The target is a PUA domain-containing protein from Thermocladium.

Target sequence: MKTRDPYLIRRALSIIGYEYGHKVVERLSGGDLMVEYNVALNRIRQLYYNGELAFTIRASDGYLLPTILGAEFIDSHAIVKSDAVPFIMKGRNVPKSMVIKIVNARAGMDIAVRDETGSLVAVGRLLISPDELKGIGRGFIIRIRQHRGNRELVDAGN

Starting nanobody, numbered sequentially along the chain: QVQLVESGGGLVQAGGTLKLSCAASGSLSRFDAMAWYRQAPGKQRELVASITRFGLTDYADSVKGRFTISKDNAENTLYLRMNSLKPEDTAVYYCKATGWSGVDGKDYWGQGTQVTVSS

Computed backbone of the complex, before any changes:
Amino acid sequence: MKTRDPYLIRRALSIIGYEYGHKVVERLSGGDLMVEYNVALNRIRQLYYNGELAFTIRASDGYLLPTILGAEFIDSHAIVKSDAVPFIMKGRNVPKSMVIKIVNARAGMDIAVRDETGSLVAVGRLLISPDELKGIGRGFIIRIRQHRGNRELVDAGN
Amino acid sequence: QVQLVESGGGLVQAGGTLKLSCAASGSLSRFDAMAWYRQAPGKQRELVASITRFGLTDYADSVKGRFTISKDNAENTLYLRMNSLKPEDTAVYYCKATGWSGVDGKDYWGQGTQVTVSS
Repeated sequence: MKTRDPYLIRRALSIIGYEYGHKVVERLSGGDLMVEYNVALNRIRQLYYNGELAFTIRASDGYLLPTILGAEFIDSHAIVKSDAVPFIMKGRNVPKSMVIKIVNARAGMDIAVRDETGSLVAVGRLLISPDELKGIGRGFIIRIRQHRGNRELVDAGN
Repeated sequence: QVQLVESGGGLVQAGGTLKLSCAASGSLSRFDAMAWYRQAPGKQRELVASITRFGLTDYADSVKGRFTISKDNAENTLYLRMNSLKPEDTAVYYCKATGWSGVDGKDYWGQGTQVTVSS
């Protein structure tokens, strides 16, 4: 059931605020919010911002995970090297060597993945604590869930 | 074709303030991020600050707390307010905008504006 019920919206925002902090809730509150609610399970399943899906439920714990749109609202992010962007756009996970910094995030969080300009590239799960970024290590540290895909020109240029 | 034109650079004494402007020839809504970069002689161009469509900002550690990035969507203009300027802030400052991937995905650069901070 997709609804603008203020109580159900407040519940969704409370879940997101617990996960990502108060500023994310403030940013979301500036838009037209709807939730998809499962009445039988008494669960918030999705949050929509201005008619677009921004957060969707993680079945295991009922947390709300950002889509690419939702990732624009969260402060929790990683900055990646420009060289990584083409691979992330193909759905590849992000190795430690390609991460410049991690901001406002803990291991296990879904975070925004941004390029060096701050442009949003993807959303994914941070697999290590930010302190471990400083150490020597190998392997992927962000598991990509969604990426923006094609950044190809529609604008022909003047 | 998107054009970005920087202004507001100049010579300033250490501790001083400057405000840079970057006027875009079109709507800022076409960009998913905008940023300021700088390049000192003999050095690589480096990110100074960035701002997203929804106003999330990020700063290089060397300028955090001193510089403020902002934008005015009605005026199609990106700003950088630089306080407590240091000689090491001397550089050409460039405005960058990144097109939304569903539009063009291209980077657009301004011509640069010189900032010189004297001791």

All structures and binding outcomes here are computational predictions, not measurements.

## Step 1: S50→I

Following S50→I in the binder's CDR2, the complex is predicted to be less stable. S50 only grazes target T117 and G118, and with isoleucine the binder cannot be placed reliably. A bulky, branched side chain may not fit so near this loop.

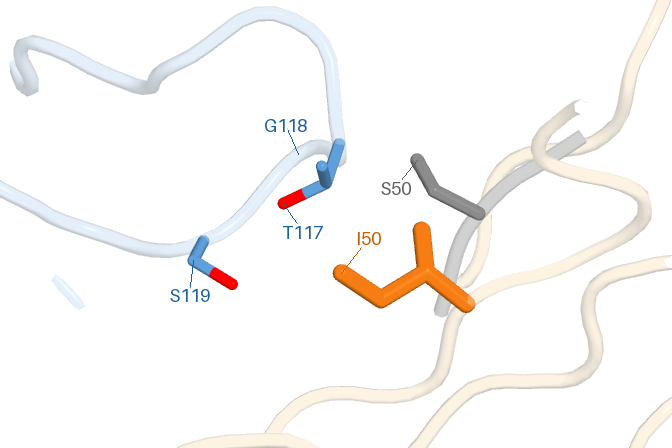
S50→I beside target T117, G118 and S119, with the old side chain gray, the new one orange and target residues blue. Each close-up shows one of several predicted models, with close polar atoms joined by dashes; the description keeps to bonds found in a majority of the models.

## Step 2: D104→T

Predicted affinity after D104→T, in CDR3, is greatly improved. The aspartate makes marginal contact with target R151 and E152, whereas threonine rests against E152. Removing a negative charge beside a glutamate plausibly relieves repulsion. The binder also shifts: its A33 meets target T117 and G118 and its W100 reaches target M89, although its D32 loses a salt bridge to target R151. This variant becomes the parent, the design on which further changes are made.

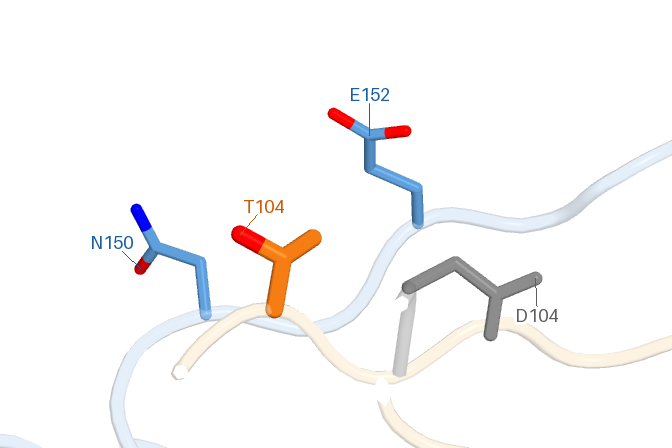
D104→T near target N150 and E152, with the old binder laid onto the new pose.

## Step 3: F54→L/D58→Y

For F54→L/D58→Y, both in CDR2, the model predicts impaired binding. F54 lies against target R27, E72 and F73, which the smaller leucine scarcely reaches. Y58 gives up the salt bridge to target K101 for a hydrogen bond to H77 and contact with I79, T117 and G118. Around the target's T117–G118 loop, binder L47, S50 and T52 gain contacts while A33 and Y37 lose them. Either change could be responsible, and neither is kept.

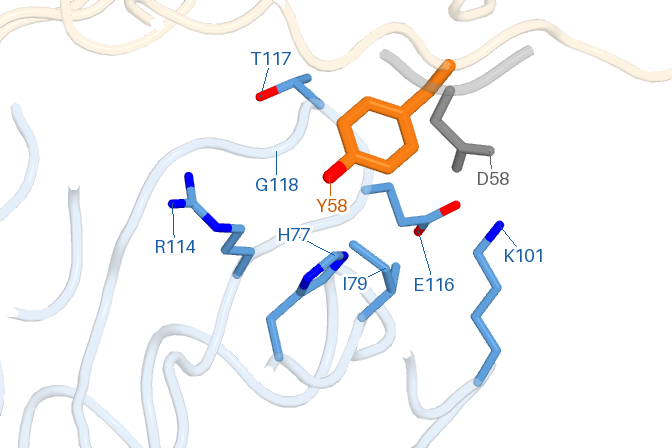
D58→Y among target H77, I79, K101, T117 and G118.

## Step 4: A33→G/T98→V

The A33→G/T98→V variant is predicted to engage the target far less strongly than the parent. In CDR1, glycine removes the methyl group that sits against target T117, G118 and S119. In CDR3, valine touches T117 and S119 but lacks the hydroxyl to keep threonine's hydrogen bond with S119. The binder moves, and its Y37, F54 and V103 lose interactions with target T117, R27 and G149, respectively. This step cannot separate the two changes.

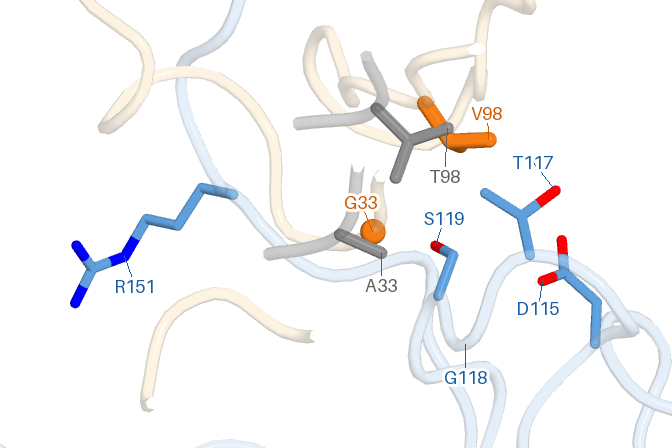
A33→G/T98→V with target D115, T117, G118, S119 and R151.

## Step 5: A33→Q/T104→K

With A33→Q/T104→K present, the binder's hold is expected to loosen sharply. No reliable pose emerges, so any explanation rests on the parent. Glutamine in CDR1 may be too large for alanine's place against target T117–S119. Lysine in CDR3 might seem a natural partner for target E152, but any benefit is invisible in this pair.

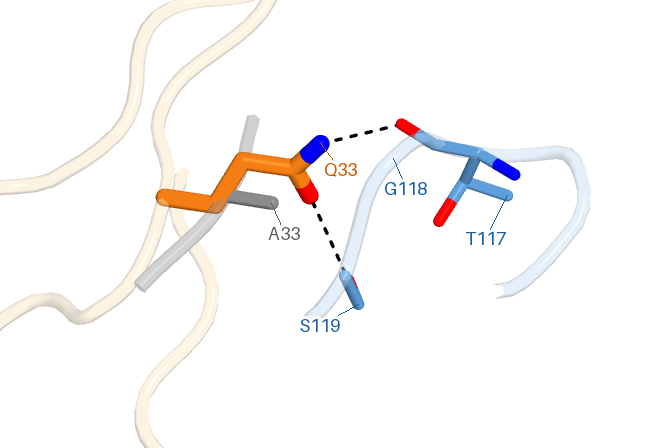
A33→Q beside target T117, G118 and S119.

## Step 6: L56→I/V103→G

Following L56→I/V103→G, the modelled complex is more stable. In CDR2, residue 56 exchanges contact with target D75 for contact with R27. In CDR3, glycine loses the backbone hydrogen bonds that binder V103 makes with target G149 and N150. Elsewhere, binder D58 gains a hydrogen bond to target H77, and binder T98 settles against target T117. These gains may outweigh the lost bonds, though neither change can be credited alone. Both pass into the new parent.

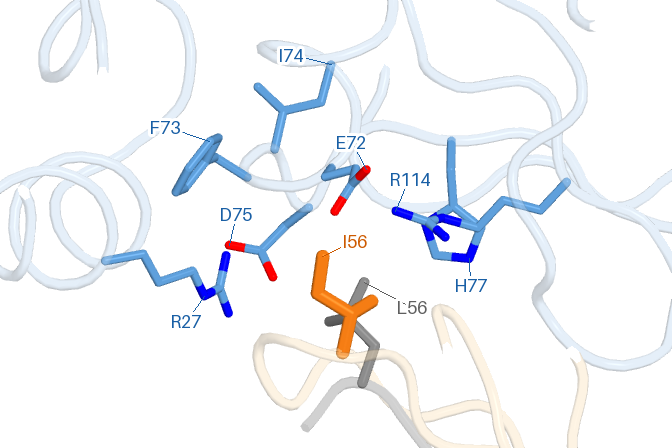
L56→I with target R27, E72, F73, D75 and H77.

## Step 7: D58→Y

Computed affinity after D58→Y alone is greatly reduced. This CDR2 tyrosine preserves the hydrogen bond to target H77 and the contact with I79, but forfeits the salt bridge to K101. It also reaches target T117 and G118, where binder S50 and T52 gain contacts, A33 loses them and Y37 trades a hydrogen bond for simple contact. The added surface apparently cannot replace the charge pair and the original fit at this loop.

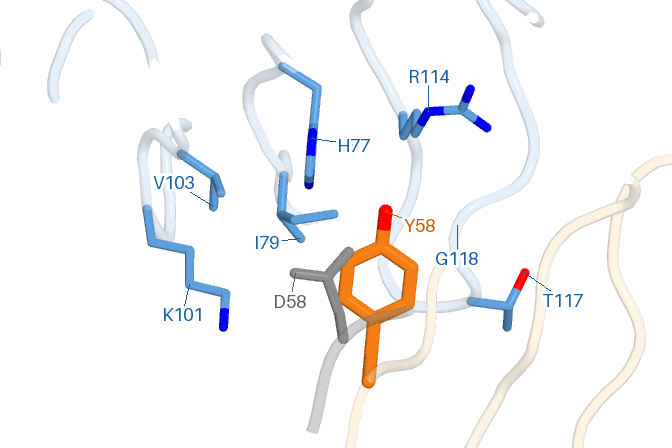
D58→Y surrounded by target H77, I79, K101, R114, T117 and G118.

## Step 8: A33→G

For A33→G alone, the model predicts weaker binding. Without its methyl group, this CDR1 residue hardly meets target T117, G118 and S119, and binder T98 loses its contact with T117. Together with the earlier glutamine variant, this suggests a space suited to one small side chain.

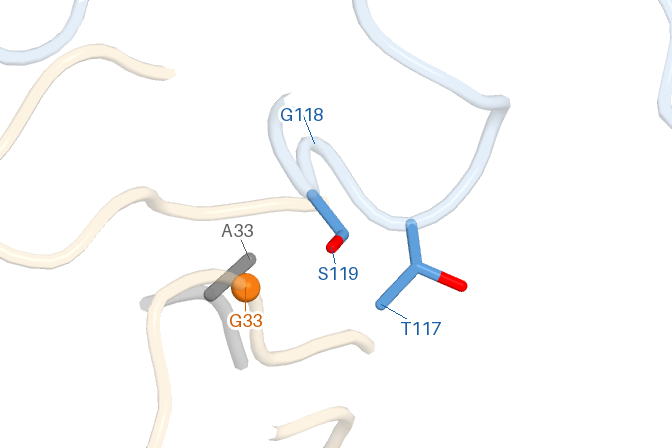
A33→G next to target T117, G118 and S119.

## Step 9: M34→Q

The M34→Q variant, changed in CDR1, is predicted to engage the target less strongly than the parent. Both residues merely brush target T117, so the contacts do not explain the result. This position usually faces a nanobody's core, where a polar amide could unsettle the loop.

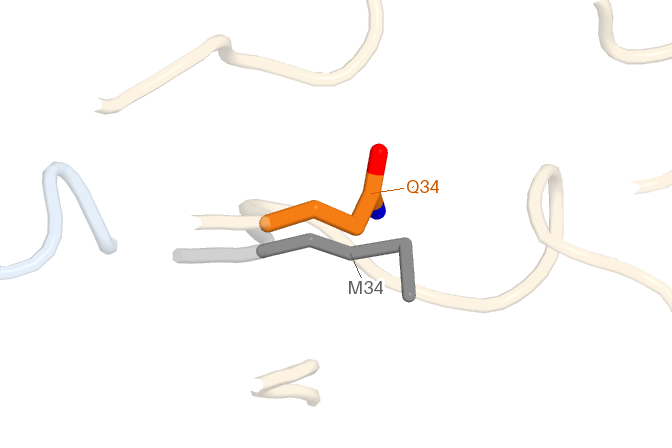
M34→Q, with no target residue close enough to be drawn.

## Step 10: G105→E

With G105→E in CDR3, the binder's hold is expected to loosen. G105 forms backbone hydrogen bonds with N150 and E152 on a target strand. Glutamate loses them and brings its negative charge near target D115. The binder shifts, placing its D32 near another like charge, target E72, and drawing its T98 off target T117. Lost strand pairing and repulsion probably both contribute.

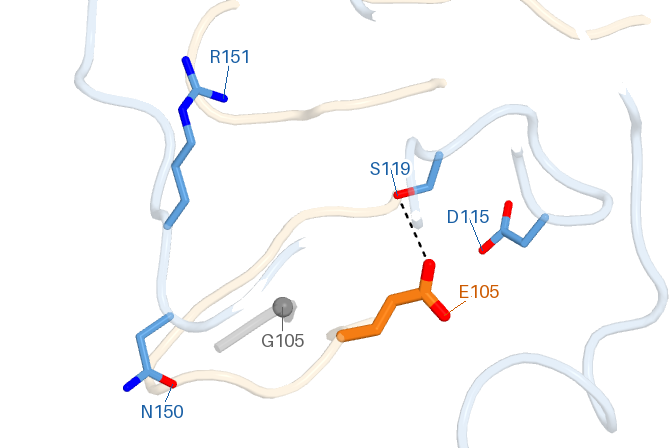
G105→E with target D115, S119, N150 and R151.

## Step 11: D58→Y/T98→V

Following D58→Y/T98→V, the complex is computed to be less stable. In CDR2, Y58 keeps only the contact with target I79, losing those with H77 and K101. In CDR3, V98 touches target S119 as well as T117, and binder S50 gains a hydrogen bond to the T117 backbone. The penalty is smaller than for D58→Y alone on the same parent, so valine seems to offset part of it.

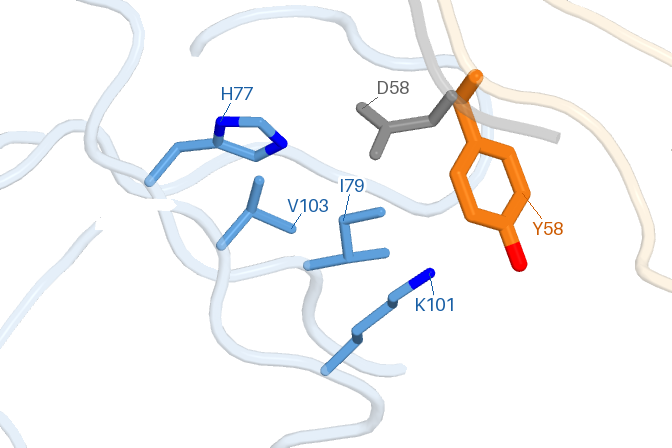
D58→Y near target H77, I79, K101 and V103.

## Step 12: D32→T

Predicted affinity after D32→T, in CDR1, falls steeply. Threonine retains a hydrogen bond to target S119 but loses aspartate's close fit against that residue and its bond to the L120 backbone. Binder A33 and T98 also slip from target T117, and a new salt bridge between binder D58 and target R114 does not compensate. The carboxylate, with two accepting oxygens, appears to anchor CDR1 on this loop.

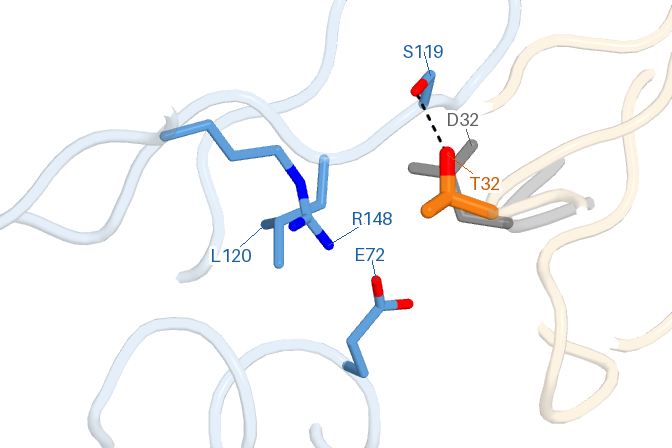
D32→T with target E72, S119, L120 and R148.

## Step 13: G103→N

For G103→N, in CDR3, the model predicts essentially unaltered binding. Asparagine leans on target G149 and restores a backbone hydrogen bond to N150, both of which glycine only skims. These additions bring no clear benefit, suggesting a tolerant position, and the parent keeps glycine.

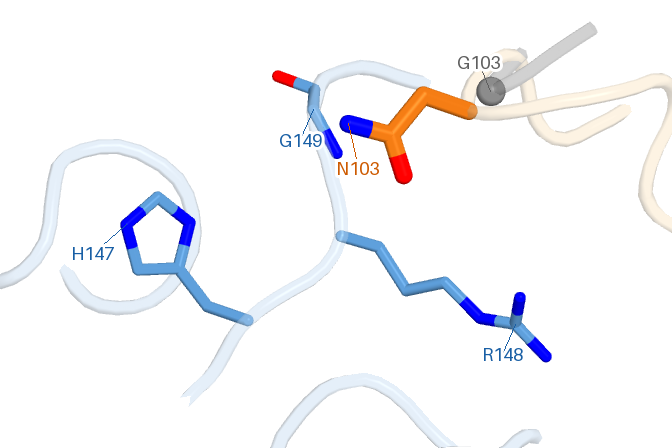
G103→N beside target H147, R148 and G149.

## Step 14: Y108→I

The Y108→I variant is predicted to bind less strongly than the parent. This CDR3 tyrosine lies against target V154, whereas isoleucine finds no lasting contact, presumably because it lacks the ring's reach. Binder K96 also loses its close fit against target T117, and binder R53 approaches the like charge of target R148.

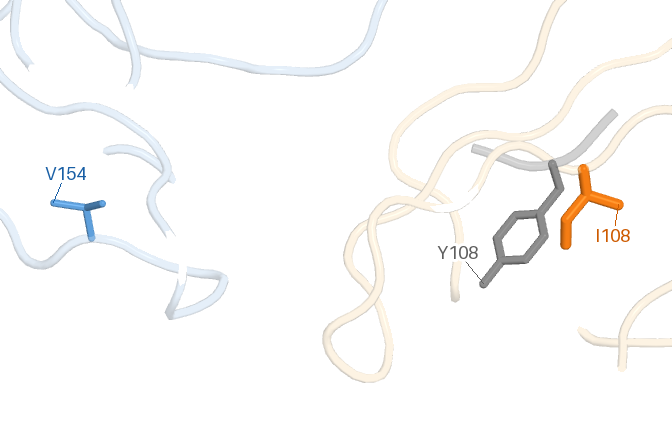
Y108→I next to target V154.

## Step 15: G105→D

With G105→D in CDR3, the binder's hold is expected to weaken. Aspartate forms a salt bridge with target R148 but, like glutamate, sits near target D115 and loses the backbone bonds to N150 and E152. In the shifted pose, binder D32 and G102 gain contacts with target L153 and E152, while binder K96 and T98 no longer press against target T117. Both acidic variants thus seem to pay the same costs in pairing and charge.

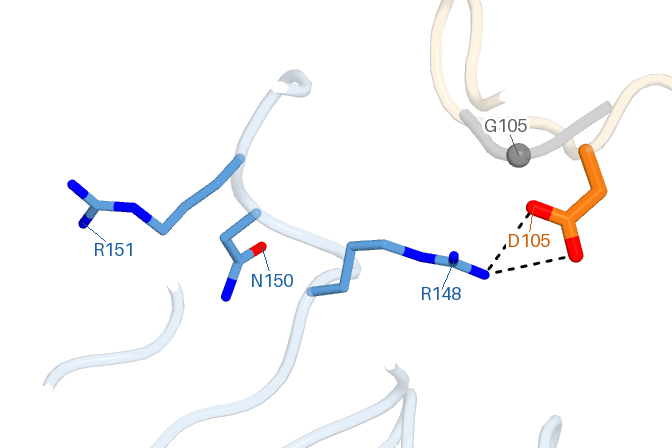
G105→D with target R148, N150 and R151.

## What the target favors

The best design carries L56→I/V103→G/D104→T. It has a confidently modelled interface and is predicted to bind far better than the starting nanobody.

Final sequence: QVQLVESGGGLVQAGGTLKLSCAASGSLSRFDAMAWYRQAPGKQRELVASITRFGITDYADSVKGRFTISKDNAENTLYLRMNSLKPEDTAVYYCKATGWSGGTGKDYWGQGTQVTVSS

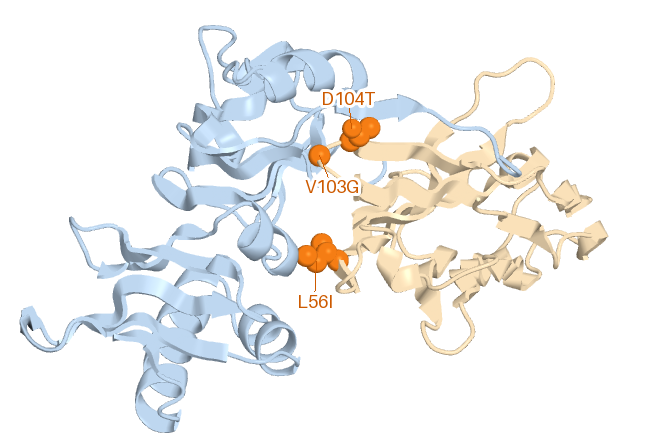
The whole final complex, with the target pale blue, the binder pale orange and side chains that differ from the start as orange spheres.

The predictions favor a close fit around the target's T117–L120 loop. Binder position 32 does best with a hydrogen-bonding aspartate and position 33 with alanine, supported by Y37, K96, T98 and a small serine at 50. In CDR2, they favor aspartate at 58, facing target H77 and K101. Binder R53 pairs with target E72, and the aromatic F54 covers target R27, E72 and F73, with I56 also meeting R27, although none of these three is tested alone.

Along target N150–V154, the predictions favor neutral threonine over aspartate at binder 104, glycine at 105 for backbone pairing and an aromatic ring at 108. Binder W100 and D107, never varied, add contact with target M89 and a salt bridge to target R151, respectively, while binder 103 accepts glycine or asparagine. The changes to avoid in the binder are acidic residues at 104 or 105, added bulk at 50 or 58, a polar replacement for M34, and loss of the D32 carboxylate or the A33 methyl group.